Nanobody design against 8-oxo-dGTP diphosphatase

The target is 8-oxo-dGTP diphosphatase from Mycoplasmatota, possibly one domain of it: MMIFKYTLVFIKCEDEILLINREKPSWMGRWNGIGGRIEDGETPDECAKRELFEETGMVVDDLQCLAKVGWIISDDYETLGGMYCYLGEIDHSKKIHTPVKTDEGIIDWKKISWIMDEENTGIPDNIPTFLPGMLVGDYKTYLCKYLHKFDLLGETIEHSLEFPDIKIK

The starting nanobody, numbered sequentially along its chain, is: QVQLVESGGGLVQAGGSLRLSCTASGRTFSIFIMAWFRQAPGKEREFLATVFWANGRAYYMDSVKGRFTISRDKGKNTVYLQMDSLKPEDTAVYYCTAVLANVPGGQYWGQGTQVTVSS

Structure prediction before any mutation:
Amino acid sequence: MMIFKYTLVFIKCEDEILLINREKPSWMGRWNGIGGRIEDGETPDECAKRELFEETGMVVDDLQCLAKVGWIISDDYETLGGMYCYLGEIDHSKKIHTPVKTDEGIIDWKKISWIMDEENTGIPDNIPTFLPGMLVGDYKTYLCKYLHKFDLLGETIEHSLEFPDIKIK
Amino acid sequence: QVQLVESGGGLVQAGGSLRLSCTASGRTFSIFIMAWFRQAPGKEREFLATVFWANGRAYYMDSVKGRFTISRDKGKNTVYLQMDSLKPEDTAVYYCTAVLANVPGGQYWGQGTQVTVSS
């Protein structure tokens, strides 16, 4: 039933977003949003808040789900998956000091201009596709198509919420 | 409070060009992003393009990439949308929006300007 099994959380302070570079597979080696897998009995909102607290110690009550991002690899529907994407905003007085080593990796504030740079290979390729709409409040569901599991040529086609239902949990 | 005023809309023949402007004014504020949306009759509002205020970098939705150019003038607190190779399906009310850098949730909208592209 639910193909959106993950959450991704961006916390924005002014022109920066708090990202994590995880030290272990599967998402190792690139700076990504806070987040993780939705647990049994947990809503996406609950997961987003839990992951934010676990990975950063932060509590932000006004997390907004501003995108859903699905993926498919080689048009193979068995690879179909996705995440709920959240944006929270804090003022400078609540900004935690970084970089900080955590159990999951290193967290650090990154300039959005750096995140959006077309030459940047330090972030997942799909973030520049969906982040701009989130920043201006344009909610959409995106489908990113990949040729190979670790490559991309992520292609965002916003459209439809007509993803196949699949049995989960 | 910030006010946004769009201008530059009007009637134009297909294949023609228009340049929209949107000027932000108000008490002390810092712009993070400005963006253009449009809404055609009977359709949902469509995000078109955005420009990051500090460095002027622009991002475009596929529907307008290659035909529209967003830019900004920091000294005038103004964002522009240069629209080239206009088509009848570009007919809409065009809205600008600004997201402020140091006011969480601080986003403001203009009143819109009509663009009509005749065939």

All structures and effects described here come from computation, not from experiment.

What does I33L, in the binder's CDR1, do to the starting design?

Prediction: The mutant is predicted to bind worse. Leucine lies against the target's Leu135 and Val136, just as isoleucine does. Elsewhere, binder Ala101 gains contact with target Glu14, but binder Phe32 and Pro104 lose target Leu135 and Asp91, respectively. The two side chains are isomers, so the cost probably comes from shape. The starting design is kept.

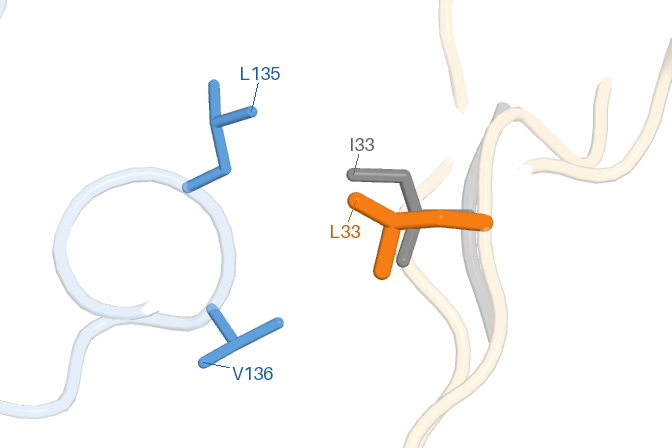
I33L beside target Leu135 and Val136, with the old side chain gray, the new one orange and target residues blue. These views use one predicted model apiece and draw its polar contacts as dashes; the text follows the consensus of the predictions, so the two can differ.

How does the starting design respond to N55I in CDR2?

Prediction: Predicted affinity rises. Asparagine only grazes target Ser113, whereas isoleucine packs against it. Binder Phe52 also gains target Pro132, and binder Arg57 forms a hydrogen bond to the target's Met116 backbone, although binder Ile33 loses Leu135. A nonpolar side chain may settle against this helix more readily than an amide that prefers water. N55I is carried forward.

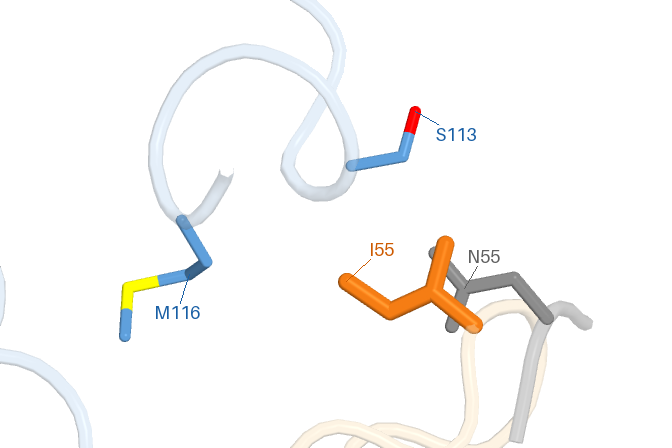
N55I with target Ser113 and Met116.

What happens when I33Y is added to the N55I design?

Prediction: The calculation strongly disfavors it. Binder Ile33 rests on target Val136, but with tyrosine there the nanobody cannot be placed reliably. A large, rigid ring probably has too little room beside the target helix. Ile33 stays.

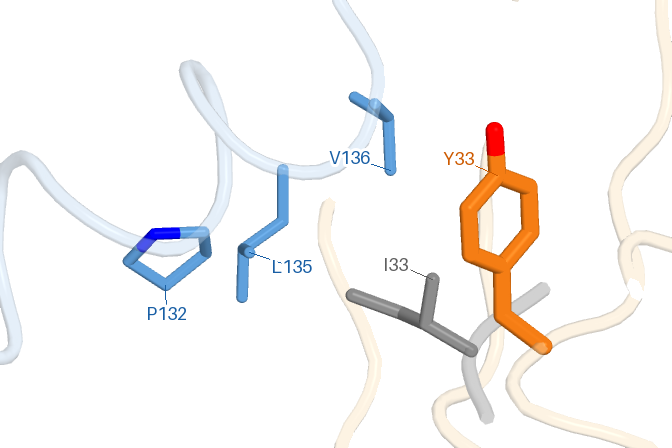
I33Y with target Pro132, Leu135 and Val136.

What is the effect of R57N in CDR2?

Prediction: Predicted affinity falls sharply. In the best design so far, binder Arg57 hydrogen-bonds to the target's Met116 backbone and lies against Glu118, forming a salt bridge with it. The mutant has no dependable binding arrangement. Asparagine can donate hydrogen bonds, but it is short and neutral, which plausibly makes it a poor substitute near an acidic loop. The replacement is dropped.

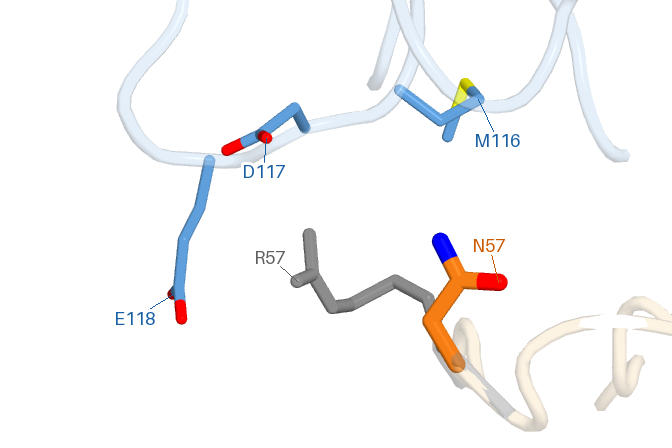
R57N with target Met116, Asp117 and Glu118.

How does Y59Q, also in CDR2, compare with the best design so far?

Prediction: This mutant is predicted to bind much worse. Binder Tyr59 now packs against target Thr129 and Pro132 and hydrogen-bonds to the Thr129 backbone. Glutamine merely brushes target Pro128 and Pro132, and the nanobody shifts. A flexible amide apparently cannot replace a flat ring that also holds a hydroxyl in position. Tyr59 is retained.

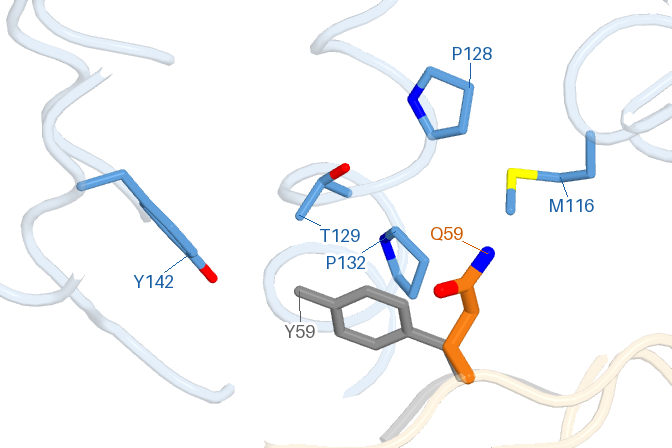
Y59Q with target Met116, Pro128, Thr129, Pro132 and Tyr142.

What follows from F52I in CDR2?

Prediction: Predicted affinity decreases greatly. Binder Phe52 spans four nonpolar target residues, Ile112, Met116, Pro132 and Leu135, while isoleucine reaches only the first two. Binder Ile33 regains Leu135, without making up the loss. Hydrophobicity alone seems insufficient, since the ring is broad enough to bridge two helical stretches. Phe52 stays.

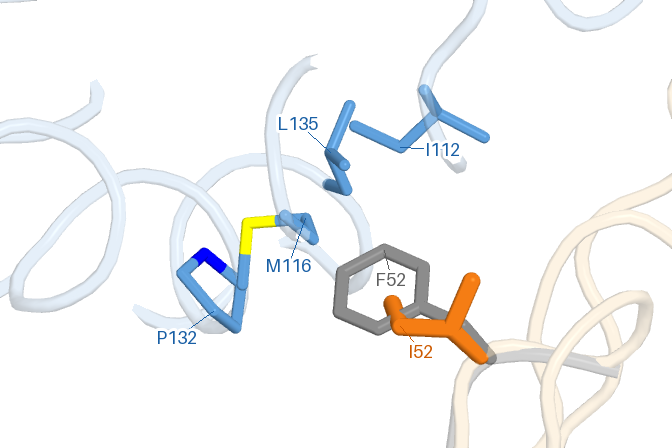
F52I with target Ile112, Met116, Pro132 and Leu135.

How does the calculation treat F32Y in CDR1?

Prediction: It is heavily disfavored. Tyrosine keeps phenylalanine's contacts with target Lys12, Asp15 and Ile112 but loses Leu135. Nearby packing rearranges: binder Ile33 trades target Val136 for Leu135, and target Pro132 meets binder Phe47 instead of Phe52. The added hydroxyl may keep the ring from seating against the nonpolar side of its site. Phe32 is kept.

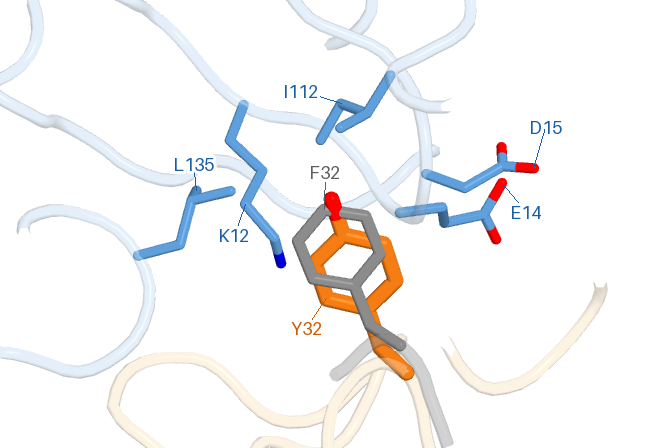
F32Y with target Lys12, Glu14, Asp15, Ile112 and Leu135.

What does A35M, at the end of CDR1, do?

Prediction: Predicted affinity falls a long way. The methyl group of binder Ala35 touches target Val136, and methionine leaves the complex without a reliable structure. Binder Phe37, Phe47 and Val99 also surround that valine, so a long side chain probably crowds the space it occupies. Ala35 stays.

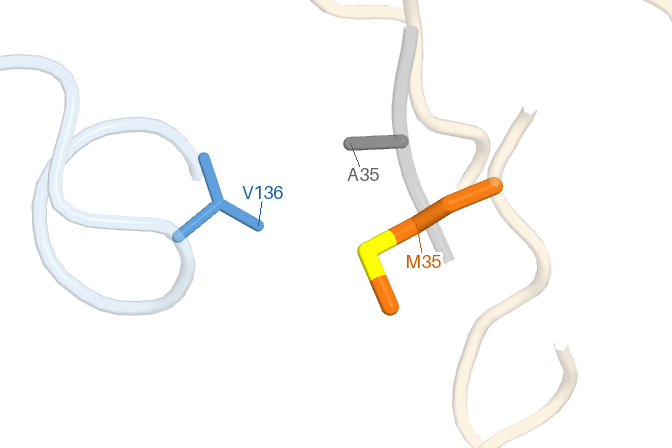
A35M with target Val136.

How does N102G in CDR3 fare?

Prediction: The mutant is predicted to bind far worse. Binder Asn102 has no consistent contact with the target, and glycine only skims target Glu14. Binder Phe52 loses target Pro132, but the contacts do not explain so large an effect. Glycine might loosen the loop by allowing more backbone conformations. Asn102 is retained.

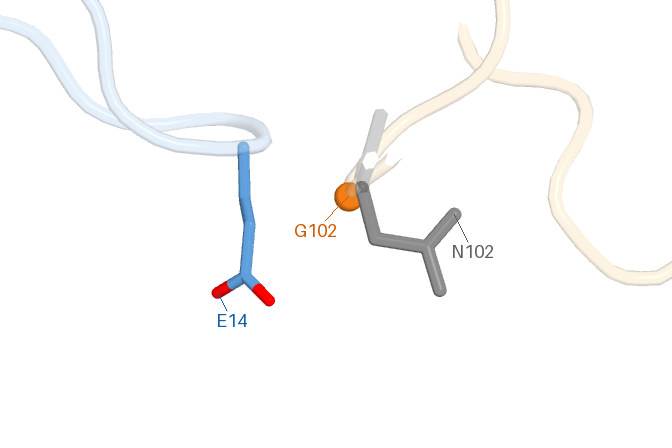
N102G with target Glu14.

What is the effect of R57G in CDR2?

Prediction: The calculation disfavors it by a wide margin. Glycine removes the binder side chain that reaches the target's Met116 backbone and pairs with Glu118, and no trustworthy complex emerges. Together with R57N, this suggests that length, positive charge or both matter here in the N55I design. Arg57 stays.

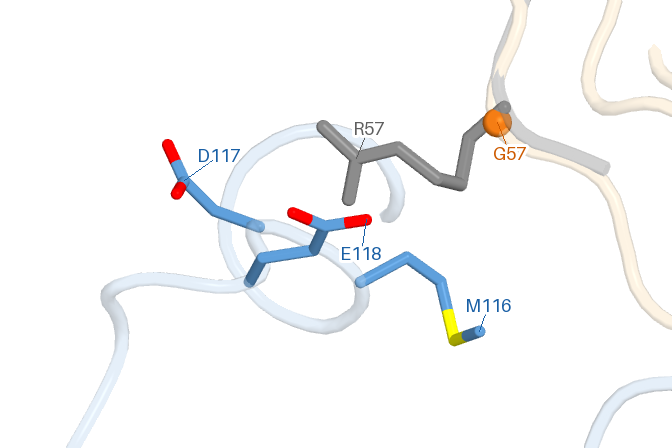
R57G, laid onto the earlier design's pose, with target Met116, Asp117 and Glu118.

How does the design respond to V99I in CDR3?

Prediction: Predicted affinity decreases steeply. Binder Val99 sits against target Val136, whereas the isoleucine mutant cannot be positioned with confidence. Both side chains are nonpolar and branch next to the backbone, so one extra carbon appears to be too much for a close fit. Val99 is kept.

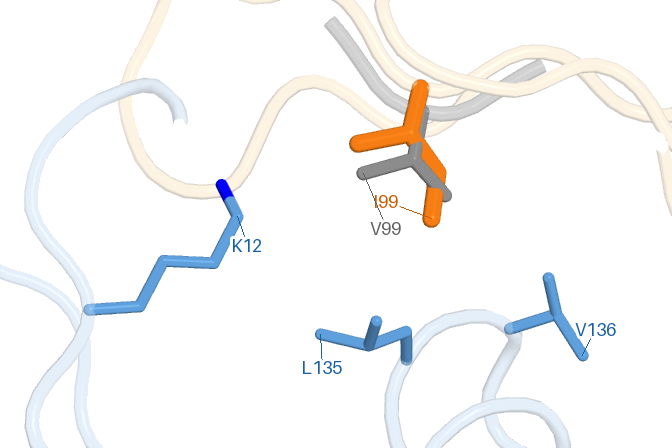
V99I with target Lys12, Leu135 and Val136.

What happens with P104V in CDR3?

Prediction: This mutant is predicted to bind better. Valine lies along target Glu89, Ile90 and Asp91, exactly the partners of proline, so the contacts do not reveal the cause. Removing proline's ring constraint may let the loop lie more comfortably along the target strand. P104V joins N55I in the best design so far.

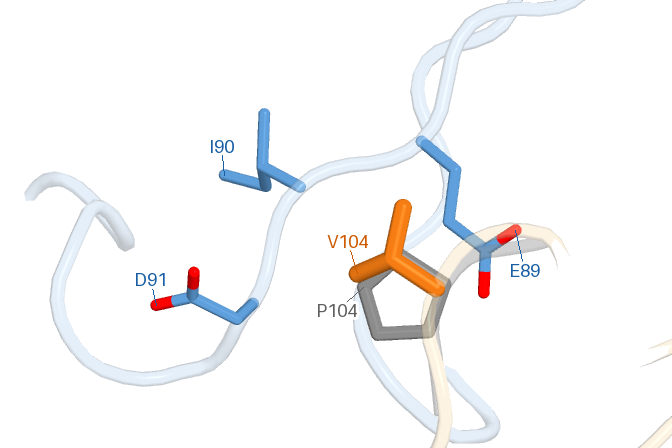
P104V with target Glu89, Ile90 and Asp91.

What does I33T in CDR1 do to the N55I+P104V design?

Prediction: Predicted affinity increases. In this design binder Ile33 packs against target Leu135 and Val136, while threonine makes only glancing contact with Val136. Binder Arg57 also loses its hydrogen bond to the target's Met116 backbone. Lost contacts do not explain a gain, but the results with leucine and tyrosine fit a cramped site where a smaller side chain lets its neighbors settle. I33T is carried forward.

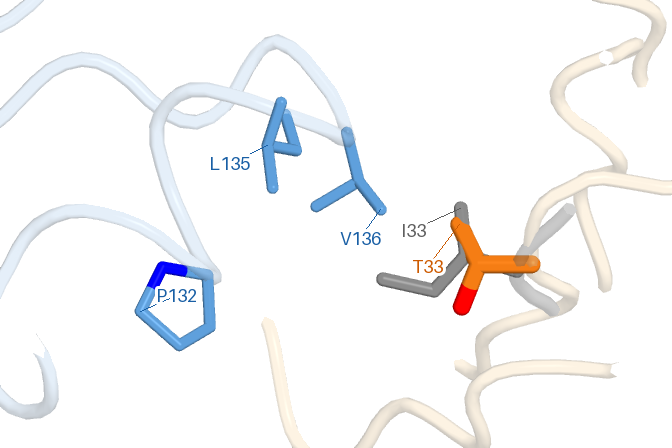
I33T with target Pro132, Leu135 and Val136.

How does V99S in CDR3 compare with N55I+P104V+I33T?

Prediction: Predicted affinity falls greatly. Serine gives up valine's contact with target Val136, and the nanobody moves. Binder Ala35 and Phe37 lose Val136 too, and Phe32 loses Leu135. In the new orientation, binder Ile55 meets target Met116, Tyr59 meets Gly133, and Arg57 hydrogen-bonds to the Pro128 backbone, but these do not compensate. Taken with V99I, this points to a need for a nonpolar group of just valine's size. Val99 stays.

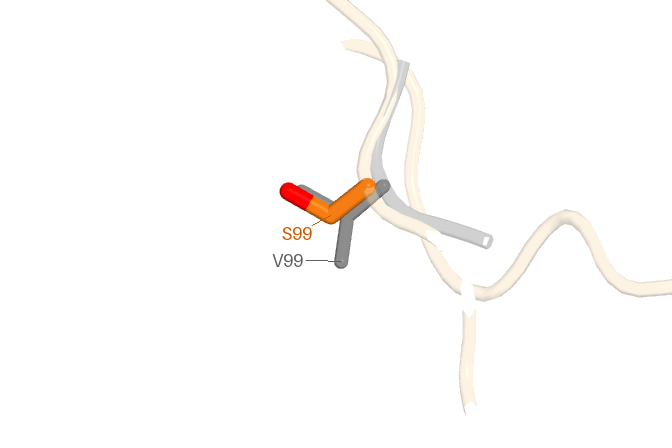
V99S, with the old binder laid onto the new pose and no target residue close enough to be drawn.

What follows from F32H in CDR1?

Prediction: The mutant is predicted to bind much worse. Histidine still touches target Lys12, Asp15 and Ile112 but, like tyrosine, misses Leu135. In CDR3, binder Leu100 loses its backbone hydrogen bond to target Lys12, and Ala101 loses Glu14. Both replacements at this position add polarity, suggesting that the site prefers an entirely nonpolar ring. Phe32 is retained.

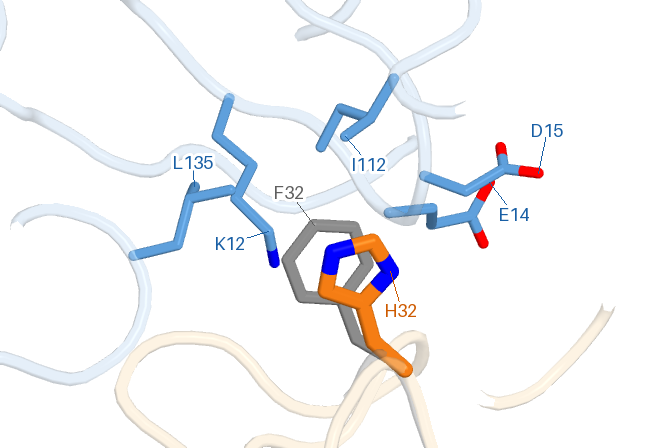
F32H with target Lys12, Glu14, Asp15, Ile112 and Leu135.

The best design overall is I33T+N55I+P104V, which has a confidently modelled interface and is predicted to bind far better than the starting nanobody: QVQLVESGGGLVQAGGSLRLSCTASGRTFSIFTMAWFRQAPGKEREFLATVFWAIGRAYYMDSVKGRFTISRDKGKNTVYLQMDSLKPEDTAVYYCTAVLANVVGGQYWGQGTQVTVSS

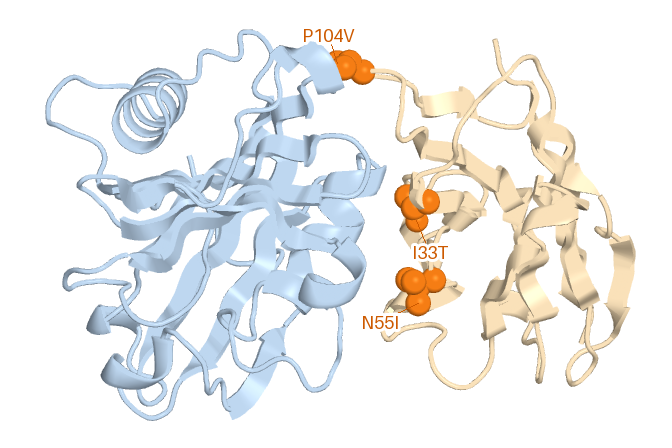
The whole final complex, with the target pale blue, the binder pale orange and the side chains that differ from the start as orange spheres.

The predictions favor a close, mostly nonpolar fit around the target's Ile112, Met116, Pro132, Leu135 and Val136. On the binder, this means phenylalanine at 32 and 52, and tyrosine at 59 for both packing and a hydrogen bond to the target's Thr129 backbone. Target Val136 is enclosed by binder Ala35 and Val99 and by framework Phe37 and Phe47. Those two framework rings are untested, as is binder Met61, which contacts target Lys140 and Leu161.

Around this center, the calculation favors small threonine at binder position 33, isoleucine at 55 against target Ser113, and valine at 104 along target Glu89 to Asp91. CDR3 adds hydrogen bonds, from the Leu100 and Gly105 backbones to target Lys12 and Glu89, and from Gln107 to the target's Val136 backbone. Binder Arg57 and Asn102 are favored over the alternatives tried, although neither holds a steady target contact in the final model.

The predictions argue against extra bulk at binder positions 33, 35 and 99, a polar ring at 32, loss of the ring at 52 or 59, and serine at 99. Even chemically conservative replacements can be costly on this surface, where exact size and shape appear to count for more than added contact.